Swapping side chains on a minibinder against PyrR

Target, the bacterial bifunctional protein PyrR: MKQTKQNSSTAVPIMDAEAIRRALQRIAHEIIERNPQLEKVVLAGIPTRGVEIARRIAGFIHQIEKIDLDTGVIDVAMHRDDVGTRRELPVVRASKLPVPLEGRTVIIVDDVLYTGRTVRAAMDAVNSFGRPARIQFATLIDRGHRELPIRADYVGKNLPTSMNEKVQVHIGGAGQRDSVGLIKPKTSE

Starting binder, 85 residues: HSSEEDEDEEEERLLRLAAEYMAKILALNQEYQARLQQIRERFEREGEEMSEEERKRREEAAKEALAKEFQAKKDALWEEYERAR

Computed backbone of the complex, before any changes:
Amino acid sequence: MKQTKQNSSTAVPIMDAEAIRRALQRIAHEIIERNPQLEKVVLAGIPTRGVEIARRIAGFIHQIEKIDLDTGVIDVAMHRDDVGTRRELPVVRASKLPVPLEGRTVIIVDDVLYTGRTVRAAMDAVNSFGRPARIQFATLIDRGHRELPIRADYVGKNLPTSMNEKVQVHIGGAGQRDSVGLIKPKTSE
Amino acid sequence: HSSEEDEDEEEERLLRLAAEYMAKILALNQEYQARLQQIRERFEREGEEMSEEERKRREEAAKEALAKEFQAKKDALWEEYERAR
């Protein structure tokens, strides 16, 4: 009944595998409820963890409704310019979406919502593939600190953080345990 | 230092490859939209020469064939990008 570990680089547990499963299953039900023409939905994951999350949500929707959703990948990365200590800027990389997008709802899927800048870039990338009727956003974690007027339509867990904390998400892979943890900065003075 | 310059040059190369791929995707989508409109206009013009049921059936078949063609071309662009990366 003694604590066995503390104050290391080990993440503070926030969600275990079962909590993640329940959250994604709930998100699947919410997507079904809010999208009566479910066959028009495309789940577009942001690599790497958003792609796996999208795949799992599609699997739950298949179990519930027996519909196989189209999926895609929107590859957005934060690019850093070392000159003059520039801030990170989102860069859209090679992305893949099914066509045509007209009349469809594209749901962008990511693991963590932070500033909103990655999602904004992902929305721009969708335009290269067509003009969907609407774009929605699903995230496992909303950690706060939005810098844009962007909210997720589907949220697994609201996890308010300080700016110096890191959210650690482990999703996917055989033999790898799913988890969400919070890495706090060292309190050295 | 040349090691850092090589990494920067490789990153820039990968970004250029991705941008070229995405530009090709955009151009392909624009071509698809134009050809889709041509299909609509063709079958609207030809609608007086066949029953409405036959026209809709042929138009839907043409649209489906076009969508499959463009999906295949999109997949080929992805494979080309993957090989160059």
């Amino acid at each position: 009944m003694k604590q066995t570990k503390q104050n290391s680089s080990t993440a503070v547990p926030i969600m275990d595998a079962e909590a993640i499963r329940r959250a994604l299953q709930r998100i699947a039900h919410e997507i079904i409820e809010r999208n009566p023409q479910l066959e028009k939905v495309v789940l577009a994951g942001i690599p790497t963890r958003g792609v796996e999350i999208a795949r799992r949500i599609a699997g739950f929707i298949h179990q519930i409704e027996k519909i196989d959703l189209d999926t895609g990948v929107i590859d957005v990365a934060m690019h850093r310019d070392d000159v003059g200590t520039r801030r990170e800027l989102p860069v859209v990389r090679a992305s893949k979406l099914p066509v045509p997008l007209e009349g469809r709802t594209v749901i962008i899927v990511d693991d963590v919502l932070y500033t909103g800048r990655t999602v904004r870039a992902a929305m721009d990338a969708v335009n290269s593939f067509g003009r969907p009727a609407r774009i929605q956003f699903a995230t496992l974690i909303d950690r706060g600190h939005r810098e844009l007027p962007i909210r997720a339509d589907y949220v697994g867990k609201n996890l308010p953080t300080s700016m110096n904390e890191k959210v650690q998400v482990h999703i996917g892979g055989a033999g790898q345990r799913d988890s969400v943890g919070l890495i706090k900065p060292k309190t050295s003075e | 230092h040349s090691s850092e310059e090589d990494e920067d040059e490789e990153e820039e190369r990968l970004l250029r490859l991705a941008a070229e791929y995405m530009a090709k995707i955009l151009a392909l989508n624009q071509e698809y939209q134009a050809r889709l409109q041509q299909i609509r206009e063709r079958f609207e013009r030809e609608g007086e020469e066949m029953s409405e049921e036959e026209r809709k059936r042929r138009e839907e078949a043409a649209k489906e064939a076009l969508a499959k063609e463009f999906q295949a071309k999109k997949d080929a662009l992805w494979e080309e990008y993957e090989r160059a990366r």

The site is mostly loop, running from target Arg93 to Glu102, with Ser128 and Phe129 at the end of a neighboring helix. Binder helix 1 lays Ala18, Tyr21 and Met22 along target Arg93 to Ser95, sets Ile25, Leu26 and Asn29 against the Ser128/Phe129 patch, and reaches target Pro100 and Glu102 with Tyr32 and Gln33. Binder helix 2 runs back along the loop with Ala67, Gln71, Lys74, Trp78 and Tyr81.

Every structure and every effect on binding here is a computed prediction, not a measurement. Each variant is built on the best design so far, the working design, and compared with it.

1. Carrying Leu15→Tyr + Met22→Asn, the binder is predicted to hold the target far more weakly than the starting design does. In helix 1, Leu15 only grazes target His79 and Val91, while Met22 lies against target Ala94, Ser95 and Phe129. The variant cannot be placed reliably. A short polar amide probably makes a poor substitute for methionine beside a phenyl ring, but either swap could be responsible.

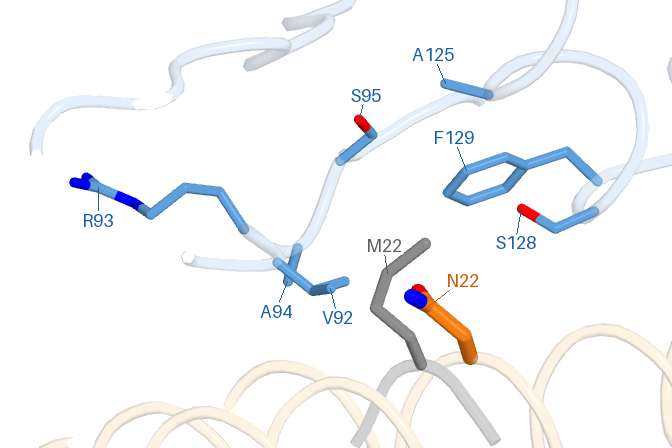
Met22→Asn near target Ala94, Ser95 and Phe129, with the old side chain gray, the new one orange and target residues blue. The close-ups each come from a single predicted structure, whose polar contacts are dashed; the discussion ignores those that don't recur across predictions.

2. Ala18→Leu gives a large loss in predicted affinity. The alanine's methyl group, on helix 1, sits against target Arg93 and Ala94, and with leucine no dependable binding arrangement emerges. The likely reason is space: where a helix passes this close to a loop, a branched side chain can hold the two apart.

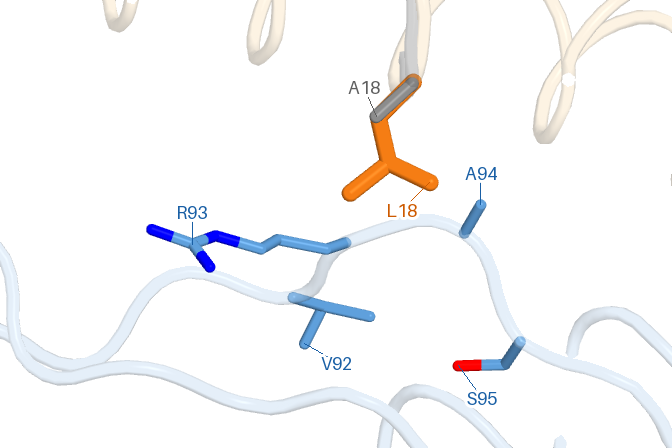
Ala18→Leu beside target Val92 to Ser95, with the variant laid onto the earlier design's pose.

3. Ala65→Glu comes out as affinity-enhancing in the model. Neither side chain makes a lasting contact with the target from this helix 2 position, so the contacts don't explain the gain. Glutamate may simply suit the binder's highly charged surface. Glu65 joins the working design.

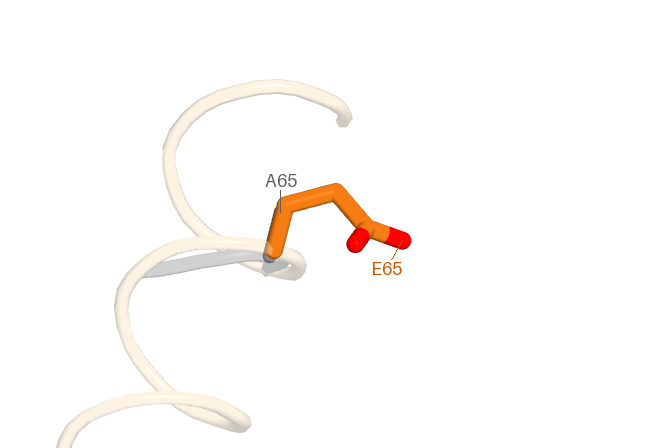
Ala65→Glu, with the old binder laid onto the new pose and no target residue near enough to draw.

4. Lys74→Met + Trp78→Phe is a large predicted loss for binding. On helix 2, Lys74 hydrogen-bonds to the backbone of target Leu97 and rests against Pro98, Val99 and Phe129, while Trp78 covers target Ala94 and Lys96. The variant yields no trustworthy complex. Methionine cannot donate that hydrogen bond and phenylalanine offers less surface than tryptophan, so both may contribute.

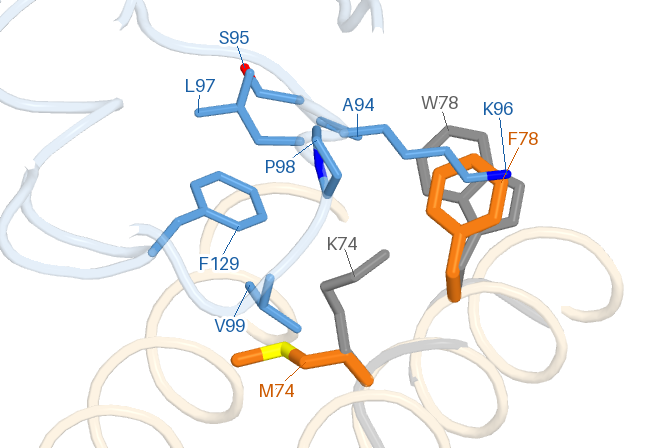
Lys74→Met + Trp78→Phe with target Ala94 to Val99 and Phe129.

5. For Tyr32→Lys, the computed call on binding is strongly unfavorable. The tyrosine in helix 1 leans on target Pro100, and with lysine there the binder's placement becomes uncertain. Aromatic rings pair well with proline rings, and a flexible, charged chain presumably cannot supply the same flat face.

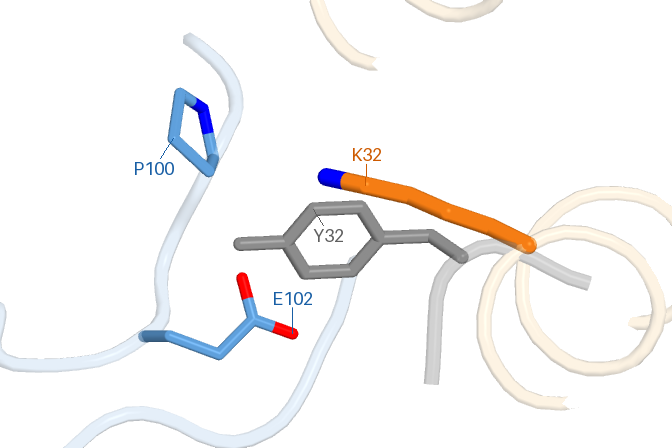
Tyr32→Lys next to target Pro100 and Glu102.

6. With Lys74→Gln, the binder forms a stronger modelled interaction than the working design. Glutamine keeps the hydrogen bond to the backbone of target Leu97 and the contact with Phe129. It gives up packing against target Pro98 and Val99, while binder Tyr32 picks up Val99. A neutral donor may be easier to accommodate than a charge among these nonpolar residues. Gln74 is carried forward alongside Glu65.

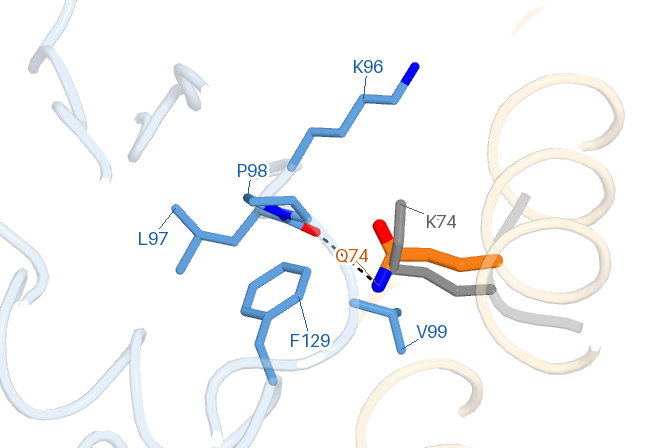
Lys74→Gln among target Leu97, Pro98, Val99 and Phe129.

7. Ala67→Leu leads to a steep drop in predicted affinity. Leucine still meets target Pro100 from helix 2, but binder Tyr32 and Gln71 stop packing against target Val99, and binder Gln74 comes off target Phe129. The extra bulk seems to act as a wedge, keeping its own contact at its neighbors' expense.

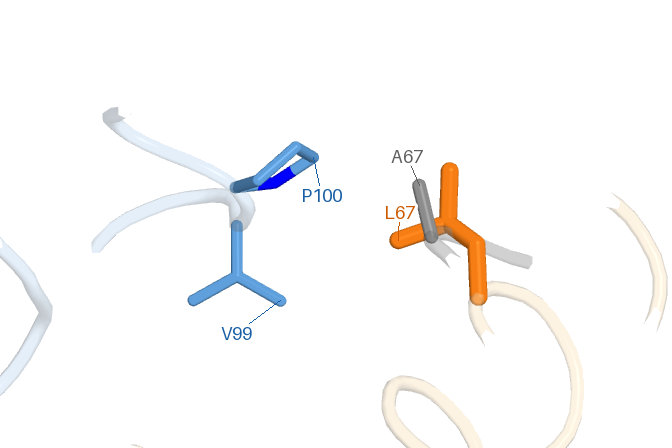
Ala67→Leu beside target Val99 and Pro100.

8. Leu15→His + Arg40→Gln is predicted to be sharply affinity-lowering. In the working design, these helix 1 residues both engage the target: Leu15 lies against Arg93, and Arg40 forms a salt bridge with Glu102. Histidine only brushes target Val91, glutamine holds no contact, and binder Tyr32 and Gln71 lose their packing on target Val99. Both ends of the interface appear to loosen, and the two effects can't be separated.

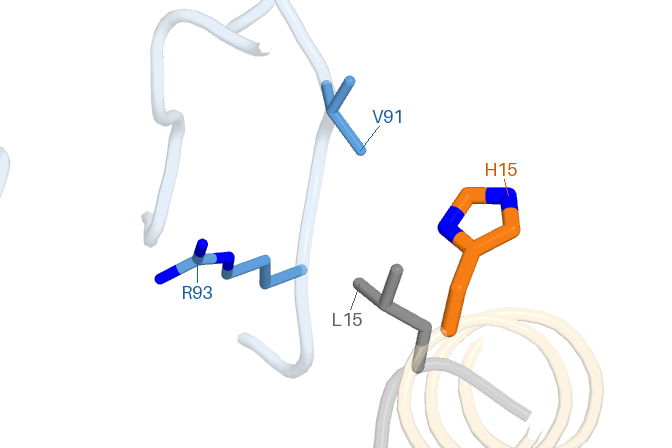
Leu15→His with target Val91 and Arg93.

9. Glu11→Met + Arg40→Leu is a loss for modelled binding. Methionine, early in helix 1, settles against target His79, which glutamate hardly reaches. Leucine, however, cannot keep the salt bridge to target Glu102, and binder Gln71 stops packing against target Val99. Whatever the new contact offers, it apparently doesn't cover those costs.

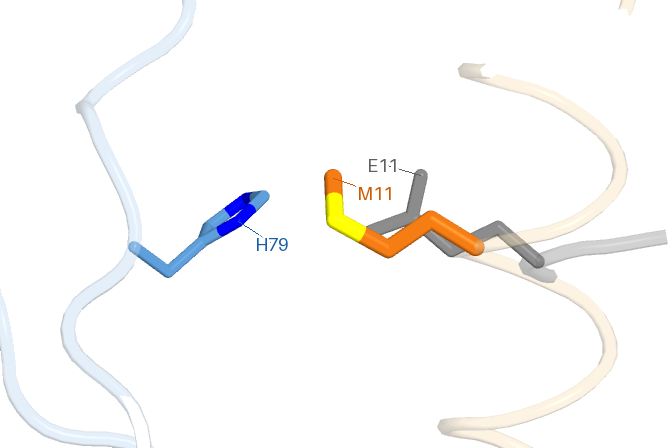
Glu11→Met beside target His79.

10. On Tyr21→His + Met22→Val, the prediction for binding is heavily unfavorable. Histidine stays against target Ala94 but lacks tyrosine's hydrogen bond to the Ser95 backbone. Valine merely skims target Ser128, where methionine spans Ala94, Ser95 and Phex129's neighborhood, touching all three. Elsewhere, binder Ala18 leaves target Ala94, binder Trp78 gains target Ser95, and binder Arg85 ends up near the like charge of target Arg93. Both replacements may simply be too short.

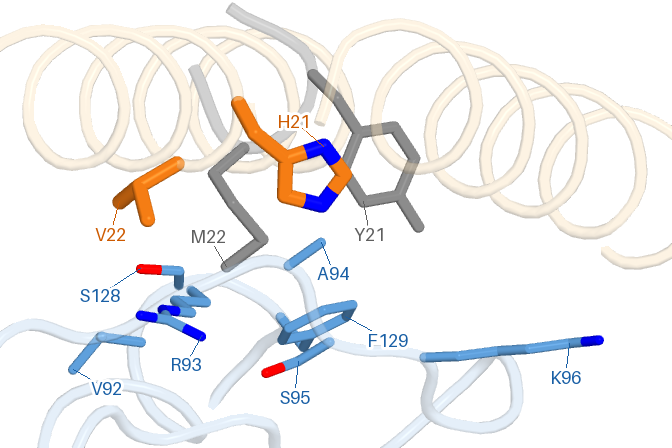
Tyr21→His + Met22→Val near target Ala94, Ser95, Ser128 and Phe129.

11. Carrying Asn29→Lys, the binder is expected to bind much more weakly than the working design. Lysine still touches target Phe129 from helix 1, but binder Ile25 parts from target Ser128, binder Arg40 loses its salt bridge to target Glu102, and binder Gln71 no longer packs against target Val99. Such scattered losses suggest that a long, charged residue fits here only by disturbing its surroundings.

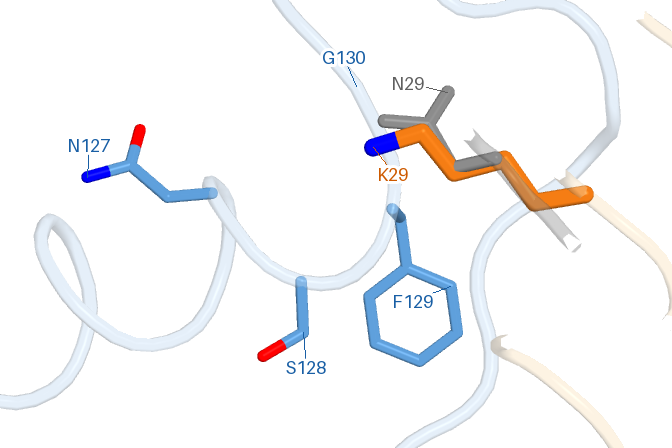
Asn29→Lys with target Asn127 to Gly130.

12. Leu15→Val brings a loss in predicted affinity. Leucine rests against target Arg93, whereas valine, one carbon shorter, scarcely reaches it. This swap comes alone, so it shows that even this edge position counts. Reach is a plausible reason, and valine's lower preference for helices may add to it.

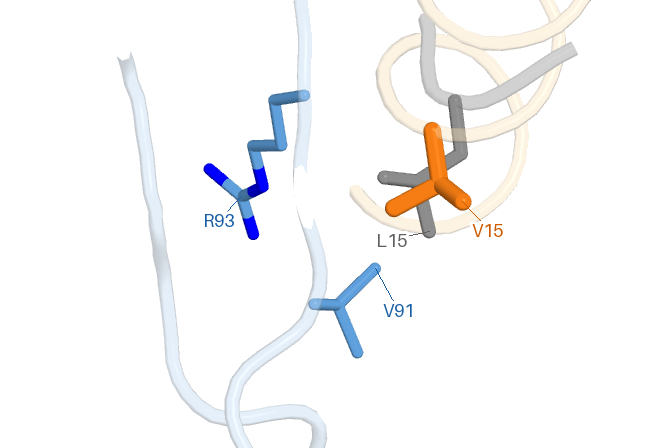
Leu15→Val near target Val91 and Arg93.

13. Leu26→His + Tyr81→Asp is modelled as strongly affinity-lowering. Histidine, like leucine, makes only glancing contact with target Asn127 and Ser128. Aspartate, near the end of helix 2, retains little of tyrosine's contact with target Ala94. The binder shifts: its Tyr21 gains packing on target Ser95, but its Ala18 leaves target Arg93 and Ala94, and its Met22 also leaves Ala94. A short acid facing a methyl group is the likelier cause, though it isn't tested alone.

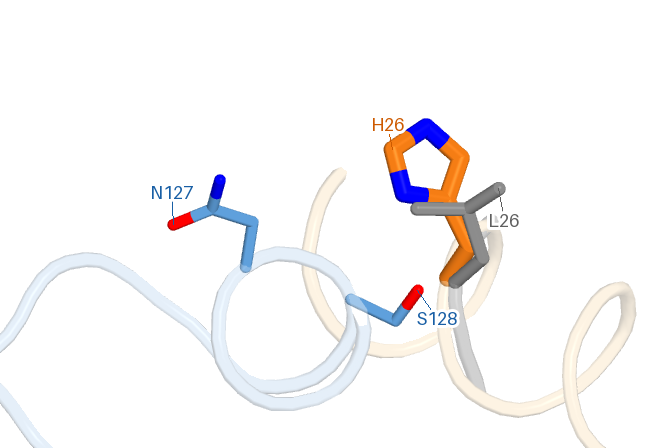
Leu26→His beside target Asn127 and Ser128.

14. Asp75→Phe + Tyr81→Thr is a large loss for computed binding. Phenylalanine on helix 2 lies along target Lys96, which aspartate only grazes, but threonine hardly reaches target Ala94. Binder Ala18 loses that alanine too, and binder Met22 trades target Ala94 and Ser95 for Val92. As in the previous variant, a small polar residue at binder position 81 goes with poorer coverage of target Ala94, which suggests a link without proving one.

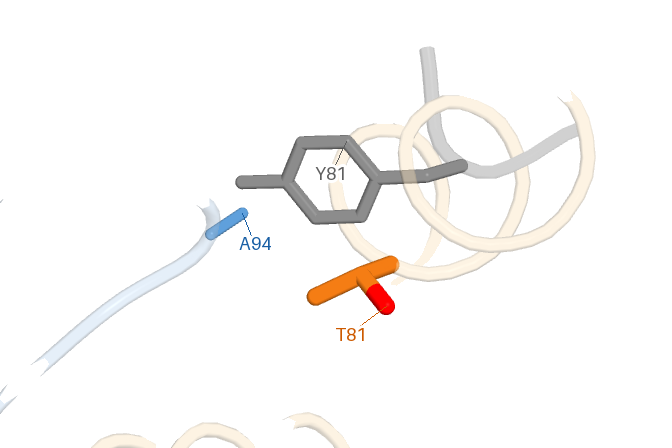
Tyr81→Thr facing target Ala94.

15. For Gln71→Met, the predicted effect on binding is very unfavorable. From helix 2, glutamine both packs against target Val99 and hydrogen-bonds to its backbone. Methionine touches Pro98 and Val99 but makes no such bond. Binder Tyr32 also loses target Val99 and the binder Arg40 salt bridge breaks, although binder Tyr21 gains packing on target Ser95. Added nonpolar contact seems a poor exchange for the backbone bond.

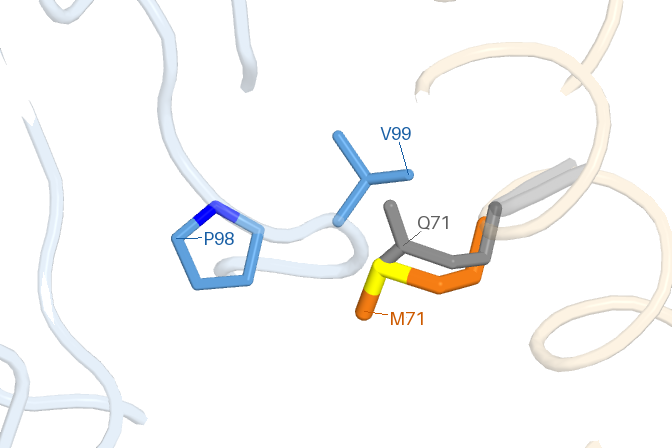
Gln71→Met with target Pro98 and Val99.

16. With Leu26→Lys + Phe70→Tyr, the binder's predicted interaction is stronger than the working design's. Lysine stays peripheral, just brushing target Ser128. On helix 2, phenylalanine only skims target Val99, whereas tyrosine presses against Val99 and Pro100 and hydrogen-bonds to the backbone of target Phe129. Binder Tyr32 gives up its Val99 contact. The new hydroxyl is the most plausible source of the gain, but the swaps aren't tested apart, and both are carried forward.

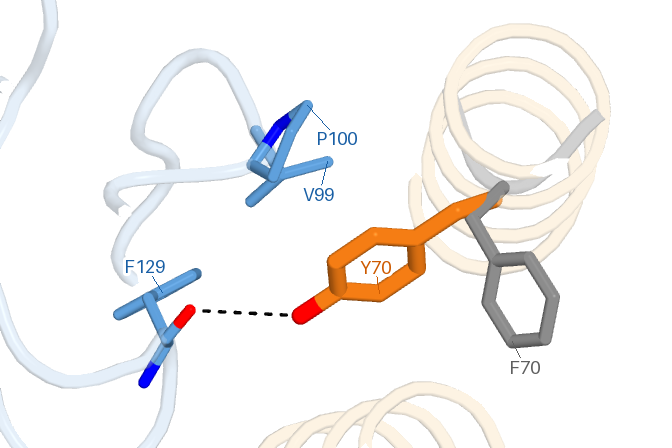
Phe70→Tyr among target Val99, Pro100 and Phex129.

17. Glu10→Arg leaves predicted affinity about level. Neither residue keeps a contact with the target from this spot early in helix 1, which is probably why even a charge reversal matters so little. The working design keeps Glu10.

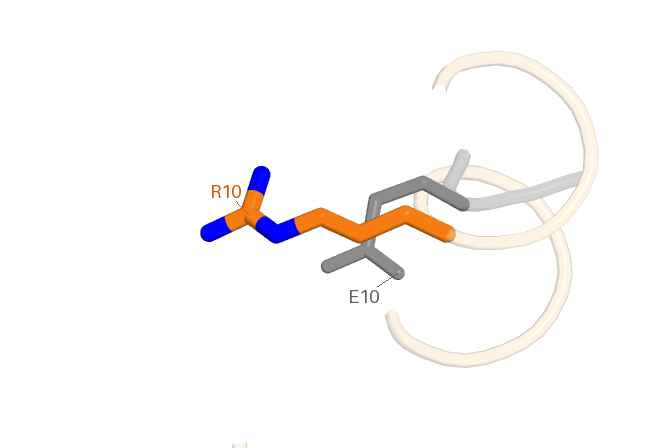
Glu10→Arg, with no target residue close enough to draw.

18. Arg40→Asn + Tyr81→Leu is computed to be roughly affinity-preserving. By now binder Arg40 has no lasting target contact, and asparagine makes none either. Leucine touches target Ala94 only lightly compared with tyrosine. Set beside the aspartate and threonine variants, this hints that a sizable nonpolar residue is enough at binder position 81, though the partner swaps and working designs differ. Neither swap is kept.

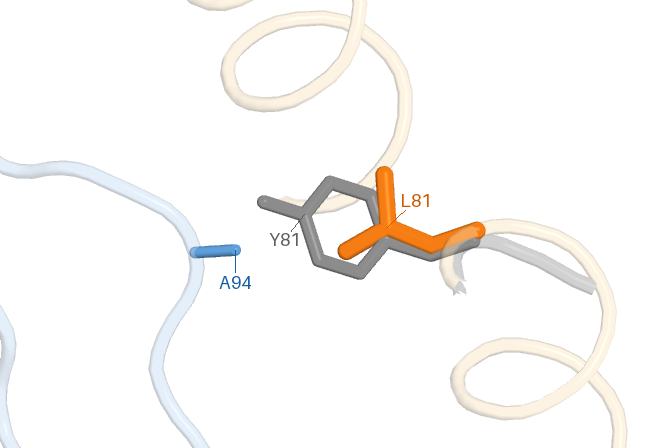
Tyr81→Leu beside target Ala94.

The best design overall is variant 16, which carries Leu26→Lys + Ala65→Glu + Phe70→Tyr + Lys74→Gln. It is predicted to bind far better than the start, and its interface is modelled with confidence.

Final binder: HSSEEDEDEEEERLLRLAAEYMAKIKALNQEYQARLQQIRERFEREGEEMSEEERKRREEAAKEELAKEYQAKQDALWEEYERAR

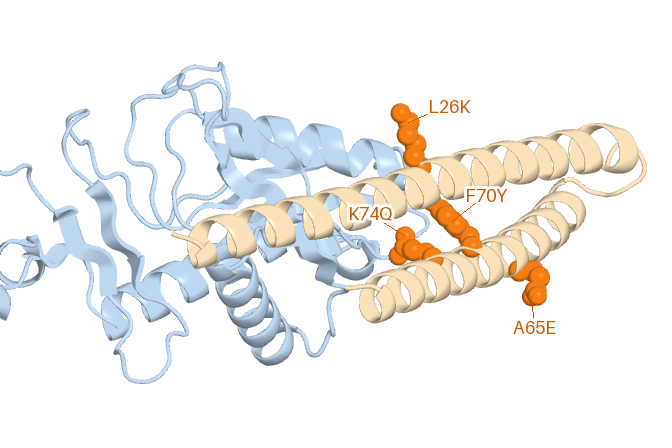
The whole final complex, with the target pale blue, the binder pale orange and the side chains that differ from the start as orange spheres.

For this target, the predictions favor neutral side chains that hydrogen-bond to exposed backbone: binder Tyr21 to target Ser95, Gln74 to target Leu97, Gln71 to target Val99 and Tyr70 to target Phe129. Around those bonds they favor close packing. Binder Met22, Ile25 and a compact Asn29 meet target Phe129, the rings of binder Tyr32 and Tyr70 meet target Pro100, and binder Trp78 covers target Ala94 and Lys96. Binder positions 18 and 67 do much better as alanine than as leucine.

At the binder's edges, leucine is preferred to valine at 15, and tyrosine or leucine looks acceptable at 81. Binder Asp75 forms a salt bridge with target Lys96 in the final model, while the bridge from Arg40 appears dispensable by then. The predictions argue against added bulk at the close-fitting alanines, lysine at binder position 29 or 32, and trading a backbone hydrogen bond for nonpolar contact. With less certainty, since the evidence comes from paired swaps, they also argue against short side chains at binder positions 22 and 81.